Interviewer: The target is a GTP pyrophosphokinase from Clostridiaceae: MEKEFFFSLPFFERALTLATIKHAGQVDKGGRPYIMHVIRVMQGVEDDDEKIIALLHDLIEDTDFTLDDLKEYEFLDEIIDGVSLLTRDPEAGYMKYIENLSNNKKARNVKLSDLKDNQDHTRLKNPMTEEGQIRLEKYRAAEAYIRKIIKKEEKDKDKIGGKNE

The starting design is an 82-residue minibinder: MSEEFFEVLVEKIPKVIKALKSSSDPSERSILLAILRQLLRLLFKFFSGGSGGFEEFDPDDFDGDDRRFNEEDAEEFLRMLA

Folding the sequences together gives this model.
């Protein structure tokens, strides 16, 4: 009964609460609560599953939380796959990471929102340093790659696909 | 509501949870659980309006408030996050 009642909570609320607790006390480079980055990334996507992935997207990278923990919280495999693709292996190349996630529609949409937020905060914090400029160029290259993949898949003419259904 | 108010919520929720973990007094725990319930209710309302932003929301329209988060739910939730 206790577990069953808890697991009846909608996944969005579950993910939001997890992110709030696990990122507690973490700050970005500007000293602001790190959870606010996570919230802005979530707000930058429209799909409900993308919102959940966005709320969870830094848990594994920035905390001791694991993919197995996501299964314990009963998140669907599609959510877990998206979070896994968005988790960097620091030993692997950055553009390979971007290439891999670009084949997953939900993960790449979350990454675009993440890249937009990172570019804004990078410019505010270290806009003129050589390291800051290199980081901005990396983000722009990643964004351009993902948008190219999206354009190729849309085939331009199929954009008439409806009235926001 | 504002981004500043949301930031206060995300700061206070972990502090209330920490206080609950360290409290053994039933009266204190009851008060802290009531506070946590209201903080989580407010947190969830920020995004119940659709697009994940702040919206005018009538709390009387939110059907799940009285059943969604009681003392047993809070204790289970804290156990899972410990």
């Amino acid at each position: 009964m206790e577990k069953e009642f808890f697991f009846s909570l909608p996944f969005f609320e579950r993910a939001l609460t997890l992110a709030t607790i696990k990122h507690a006390g973490q700050v970005d480079k500007g000293g602001r609560p790190y959870i606010m980055h996570v919230i802005r990334v979530m707000q930058g996507v429209e799909d409900d599953d993308e919102k959940i992935i966005a709320l969870l997207h830094d848990l594994i990278e920035d905390t001791d939380f694991t993919l197995d923990d996501l299964k314990e919280y009963e998140f669907l495999d599609e959510i877990i796959d998206g979070v896994s693709l968005l988790t960097r292996d620091p030993e692997a190349g950055y553009m390979k990471y971007i290439e891999n996630l670009s084949n997953n529609k939900k993960a790449r949409n979350v990454k675009l929102s993440d890249l937009k937020d990172n570019q804004d905060h990078t410019r505010l914090k270290n806009p003129m340093t050589e390291e800051g400029q290199i980081r901005l160029e990396k983000y722009r290259a990643a964004e351009a790659y993902i948008r190219k993949i999206i354009k190729k898949e849309e085939k331009d003419k199929d954009k008439i696909g409806g009235k926001n259904e | 509501m504002s981004e500043e108010f949301f930031e206060v919520l995300v700061e206070k929720i972990p502090k209330v949870i920490k206080a609950l973990k360290s409290s053994s007094d039933p009266s204190e725990r009851s008060i802290l659980l009531a506070i946590l319930r209201q903080l989580l209710r407010l947190l969830f309302k920020f995004f119940s309006g659709g697009s994940g932003g702040f919206e005018e929301f009538d709390p009387d329209d939110f059907d799940g408030d009285d059943r969604r988060f009681n003392e047993e739910d809070a204790e289970e939730f804290l156990r899972m996050l410990a």

Where do they meet?

Designer: On a largely helical, nonpolar face of the target. The binder's first helix lies across target Thr20, Ile21, Ala24, Ile35, Met36 and Ile39, with a salt bridge to Arg32. Its second helix covers target Phe12, Glu13, Leu16 and Met42. Every structure and outcome here is a computer prediction, with nothing measured in a lab.

Interviewer: Each step mutates the baseline, the best binder so far. What do E3F, E7A, G52L and L81I do?

Designer: Predicted binding is weaker. In the baseline, binder Glu3 and Glu7 rest against target Met36, and Glu7 pairs with target Arg32, while the other two positions contribute little contact. The variant has no reliable placement on the target. Losing the salt bridge is a plausible cause, but the four mutations cannot be separated.

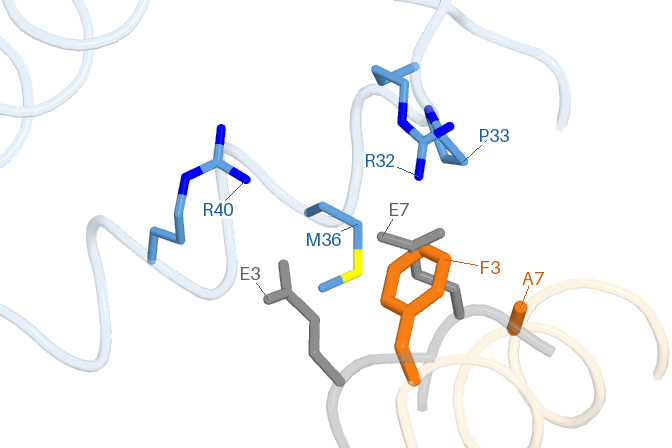
E3F and E7A near target Arg32, Met36 and Arg40, with old side chains gray, new ones orange and target residues blue. Only one of the repeated predictions is pictured each time, with dashes for its possible hydrogen bonds; some don't hold up in repeat predictions, and the text doesn't count them.

Interviewer: What about I17L, F47Y, S51A and L81I?

Designer: That variant ranks worse, and its position is uncertain. Binder Ile17 originally touches target Ile21, and binder Phe47 sits among target Phe12, Leu16, Ile39 and Met42. Tyrosine would bring a hydroxyl into that oily patch, which may be costly, though the other mutations could also matter.

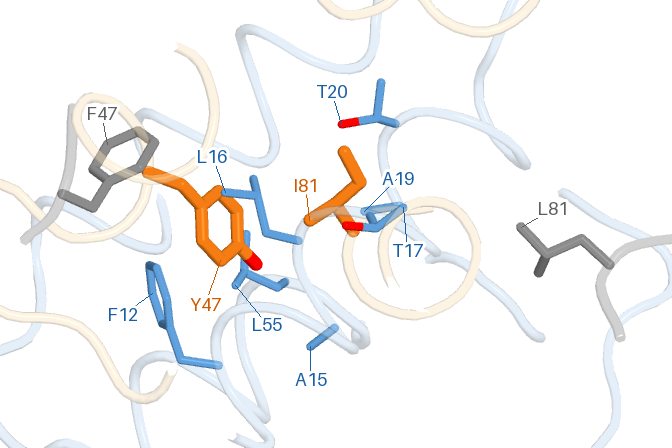
F47Y and L81I overlaid on the earlier pose, with target residues including Phe12, Leu16 and Thr20.

Interviewer: And F44Q alone?

Designer: Predicted affinity decreases. Phe44, on the binder's second helix, lies against target Glu13 and Leu16, and with glutamine no dependable interface emerges. I infer that a polar amide is a poor replacement for nonpolar surface here.

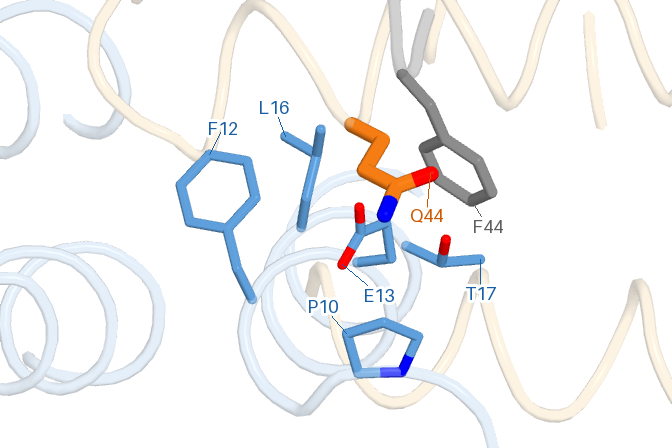
F44Q overlaid on the earlier pose, near target Glu13, Leu16 and Thr17.

Interviewer: How does G52E fare?

Designer: It ranks about the same. This position in the binder's third helix only grazes target Gln43 as either residue, so it probably has little influence.

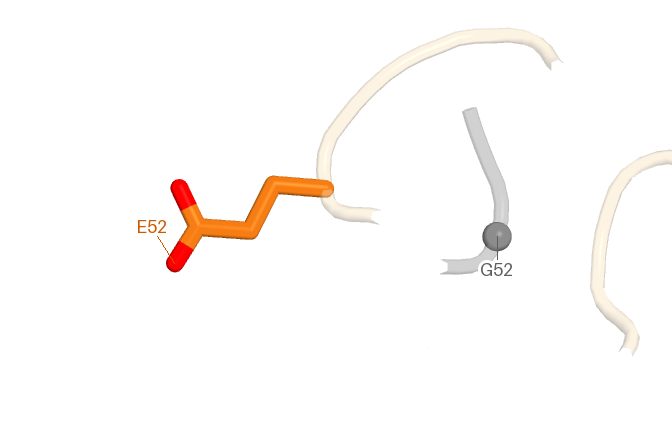
G52E with the old binder overlaid on the new pose and no target residue close enough to draw.

Interviewer: What happens with E3D, F6Y, P14R and F44I?

Designer: They give a poorer predicted binder. All four alter contact residues: Glu3 meets target Met36, Phe6 meets target Met36 and Ile39, Pro14 meets target Thr20 and Ala24, and Phe44 meets target Glu13 and Leu16. The new arrangement is too uncertain to show which mutation is responsible.

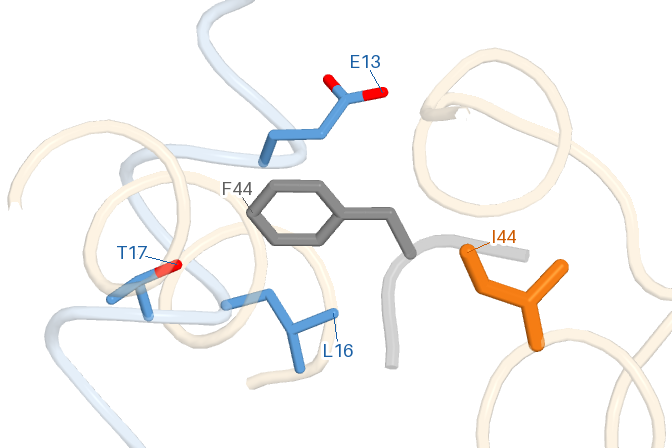
F44I overlaid on the earlier pose, beside target Glu13, Leu16 and Thr17.

Interviewer: What does I13T do?

Designer: Predicted binding is weaker. Ile13, in the binder's first helix, leans on target Thr20, whereas the threonine variant finds no convincing fit. Threonine keeps the branching but is smaller and more polar, suggesting that this spot needs hydrocarbon bulk.

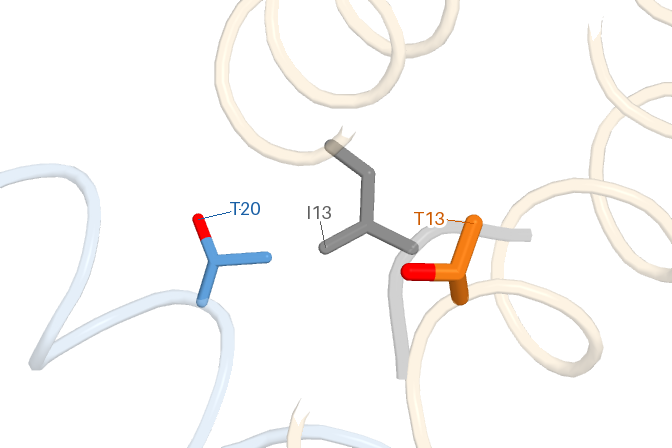
I13T beside target Thr20.

Interviewer: And E7D, V10L, F44M and F77I together?

Designer: The design ranks worse, with no trustworthy new contacts. Aspartate shortens the acid that reaches target Arg32, and leucine enlarges a residue fitted against target Thr20 and Ile35. The other two remove rings that touch target Leu16 and Phe6, respectively. Similar chemistry need not preserve shape, but no single cause is isolated.

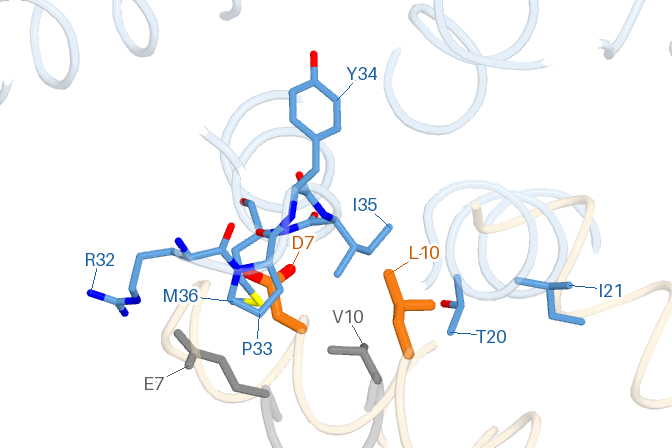
E7D and V10L overlaid on the earlier pose, near target Thr20, Arg32, Ile35 and Met36.

Interviewer: What comes of L43Y, F47Y, D73N and E76D?

Designer: Predicted affinity decreases. Binder Leu43 and Phe47 both cover target Leu16 in the baseline, while the two acids make no consistent contact. The variant cannot be placed with confidence. I suspect the tyrosines fit the nonpolar patch poorly, although neither is tested alone.

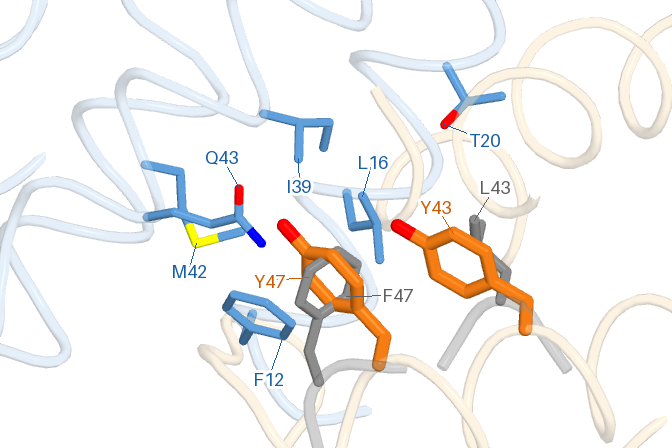
F47Y and L43Y overlaid on the earlier pose, near target Phe12, Leu16, Ile39 and Met42.

Interviewer: What about E3R by itself?

Designer: It is a poorer predicted binder. Binder Glu3 lies on target Met36, and the arginine version has no well-defined docking. Target Arg32 and Arg40 are nearby, so reversing the charge may introduce repulsion.

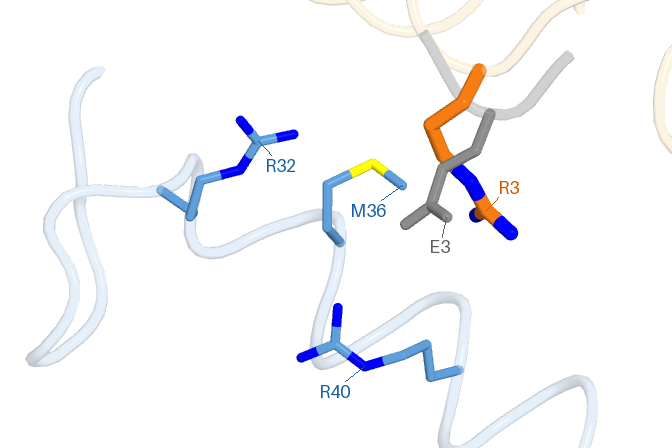
E3R with target Arg32, Met36 and Arg40.

Interviewer: And E7N?

Designer: Predicted binding is weaker. Binder Glu7 supplies both the salt bridge to target Arg32 and contact with target Met36. The shorter, neutral asparagine leaves the placement unresolved. Charge and reach may both matter, which would also fit the combinations containing alanine and aspartate here.

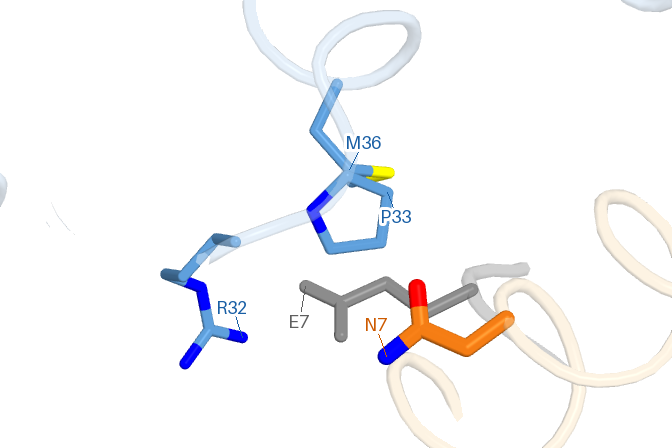
E7N with target Arg32, Pro33 and Met36.

Interviewer: What happens with E11R, P14D, S48Q and L78Y?

Designer: Predicted affinity increases, and all four enter the baseline. Binder Glu11 has no lasting contact, but Arg11 lies against target Pro33 and hydrogen-bonds to the backbone of target Gly31. Binder Asp14 keeps proline's contact with target Ala24, though not with Thr20. Binder positions 48 and 78 make no regular contact before or after.

Elsewhere, binder Val10 trades target Thr20 for Pro33, binder Ile17 gains target Ala24, and binder Leu43 gains target Thr20. Arginine's reach may suit the target's loop, and removing proline may steady the first helix, but the credit belongs to the set.

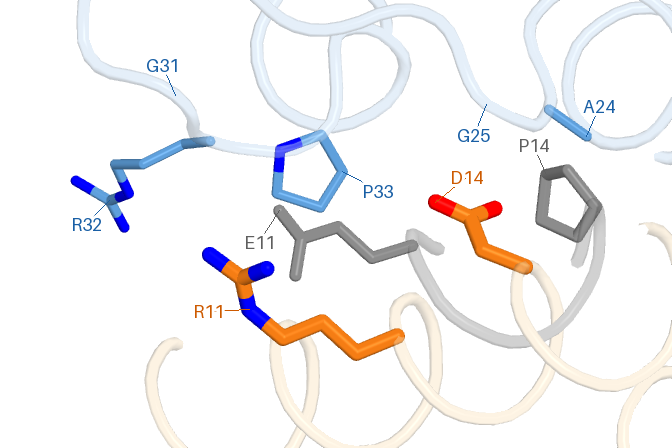
P14D and E11R near target Ala24, Gly31 and Pro33, with the old binder overlaid on the new pose.

Interviewer: How does L81M fare on that baseline?

Designer: Predicted binding is essentially unchanged, so leucine stays. Leu81, in the binder's fourth helix, now touches target Ile21. Methionine keeps that and adds target Leu18 and a backbone hydrogen bond with target Lys22. Binder Asp14 and Phe54 also gain contacts. These additions do not explain the flat result.

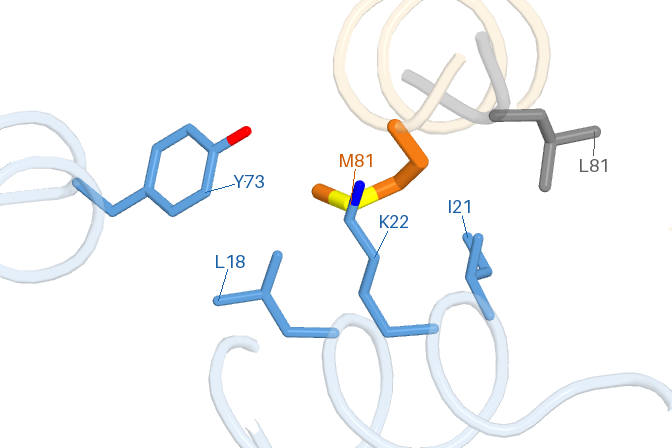
L81M with target Leu18, Ile21, Lys22 and Tyr73.

Interviewer: And F44I alone?

Designer: It ranks better and is carried forward. In this baseline, binder Phe44 touches target Leu9 and Glu13; isoleucine keeps both and adds Thr17. The binder shifts, bringing its Leu36 onto target Met1 and its Leu40 onto target Phe5, while its Asp14 hydrogen-bonds to the backbone of target Gly25. Binder Phe54, Glu76 and Phe77 each lose a contact.

A compact nonpolar side chain may let the second helix settle more snugly. The same mutation appears in an earlier combination that ranks worse, so a group's result need not describe each member, especially on a different baseline.

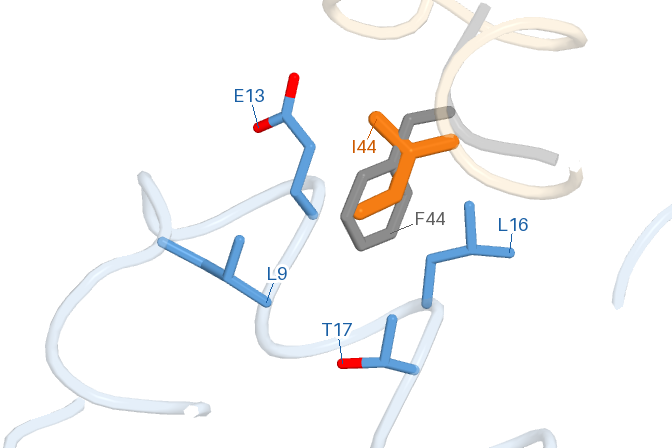
F44I with target Leu9, Glu13, Leu16 and Thr17.

Interviewer: What does F6L do?

Designer: Predicted binding is stronger, making this the baseline. Binder Leu6 touches target Met36 and Ile39 just as phenylalanine does. Further away, binder Arg37 reaches target Met1 and binder Gln48 hydrogen-bonds to target Glu13, while the bonds to the backbone of target Gly25 and Gly31 disappear. The smaller side chain may ease the seating of both helices, though its own contacts do not explain the gain.

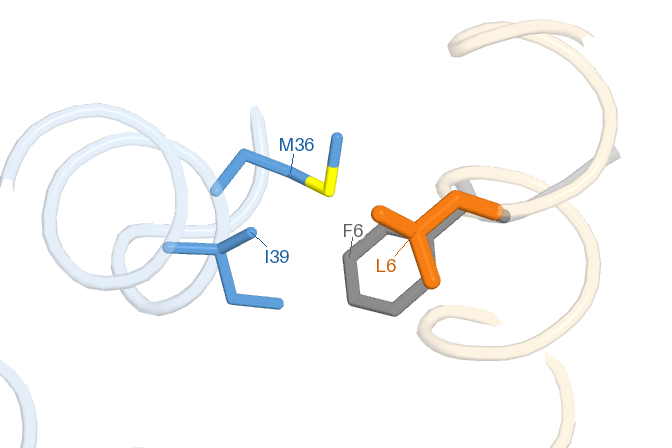
F6L with target Met36 and Ile39.

Interviewer: What about M80V?

Designer: Predicted affinity holds about level, and the mutation is not kept. Neither side chain at this position in the binder's fourth helix consistently reaches the target.

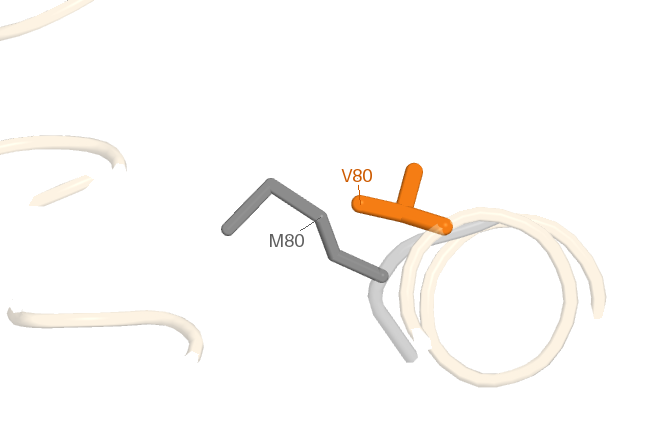
M80V, with no target residue near enough to draw.

Interviewer: And N70T?

Designer: It ranks about the same, so the baseline stands. This binder loop position has no stable target contact as either residue. Binder Leu33 loses its contact with target Met1, apparently at little cost.

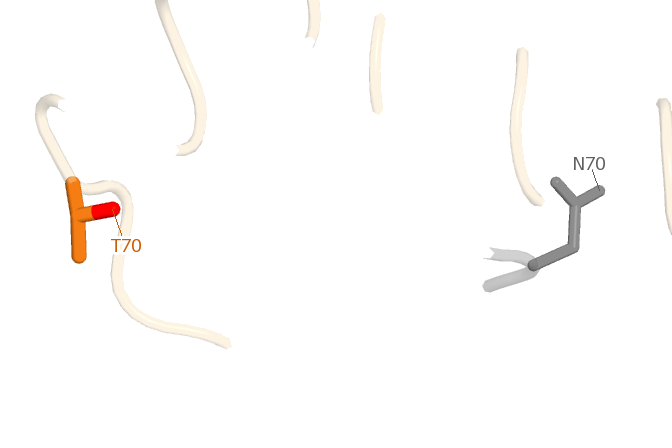
N70T with the old binder overlaid on the new pose and no target residue within drawing range.

Interviewer: Which design is best overall?

Designer: The one carrying F6L, E11R, P14D, F44I, S48Q and L78Y. It ranks far better than the start, and its interface is predicted with confidence.

Its sequence is: MSEEFLEVLVRKIDKVIKALKSSSDPSERSILLAILRQLLRLLIKFFQGGSGGFEEFDPDDFDGDDRRFNEEDAEEFYRMLA

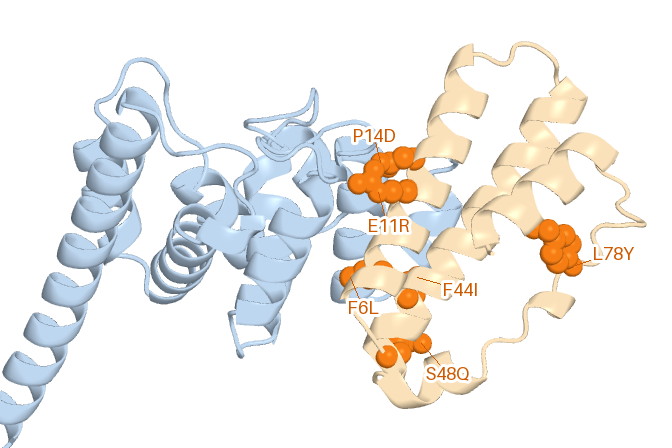
The final complex, with the target pale blue, the binder pale orange and side chains that differ from the start as orange spheres.

Interviewer: What does this target want from a binder?

Designer: The predictions favor two helices with a nonpolar middle and polar edges. On the binder's first helix, aliphatic Leu6, Val10, Ile13 and Ile17 cover target Met36, Ile39, Ile35, Thr20 and Ile21. Glutamates at binder positions 3 and 7 pair with target Arg40 and Arg32, respectively. Binder Arg11 and Asp14 meet the target's loop at Pro33 and Ala24, though they are supported only as part of a group.

On the second helix, the favored design puts Leu40, Leu43 and a compact Ile44 along the target surface around Leu16 and Thr17. Binder Phe47 fills the patch formed by target Phe12, Leu16, Ile39 and Met42, and binder Gln48 offers a hydrogen bond to target Glu13.

The predictions argue against reversing the charge at binder position 3, removing the acid at 7, or making 13 or 44 polar. Tyrosine at 43 or 47 is suspect, on less direct evidence. The single mutations at peripheral positions 52, 70, 80 and 81 change little, whereas replacing the rings at 6 and 44 with smaller nonpolar side chains increases predicted affinity.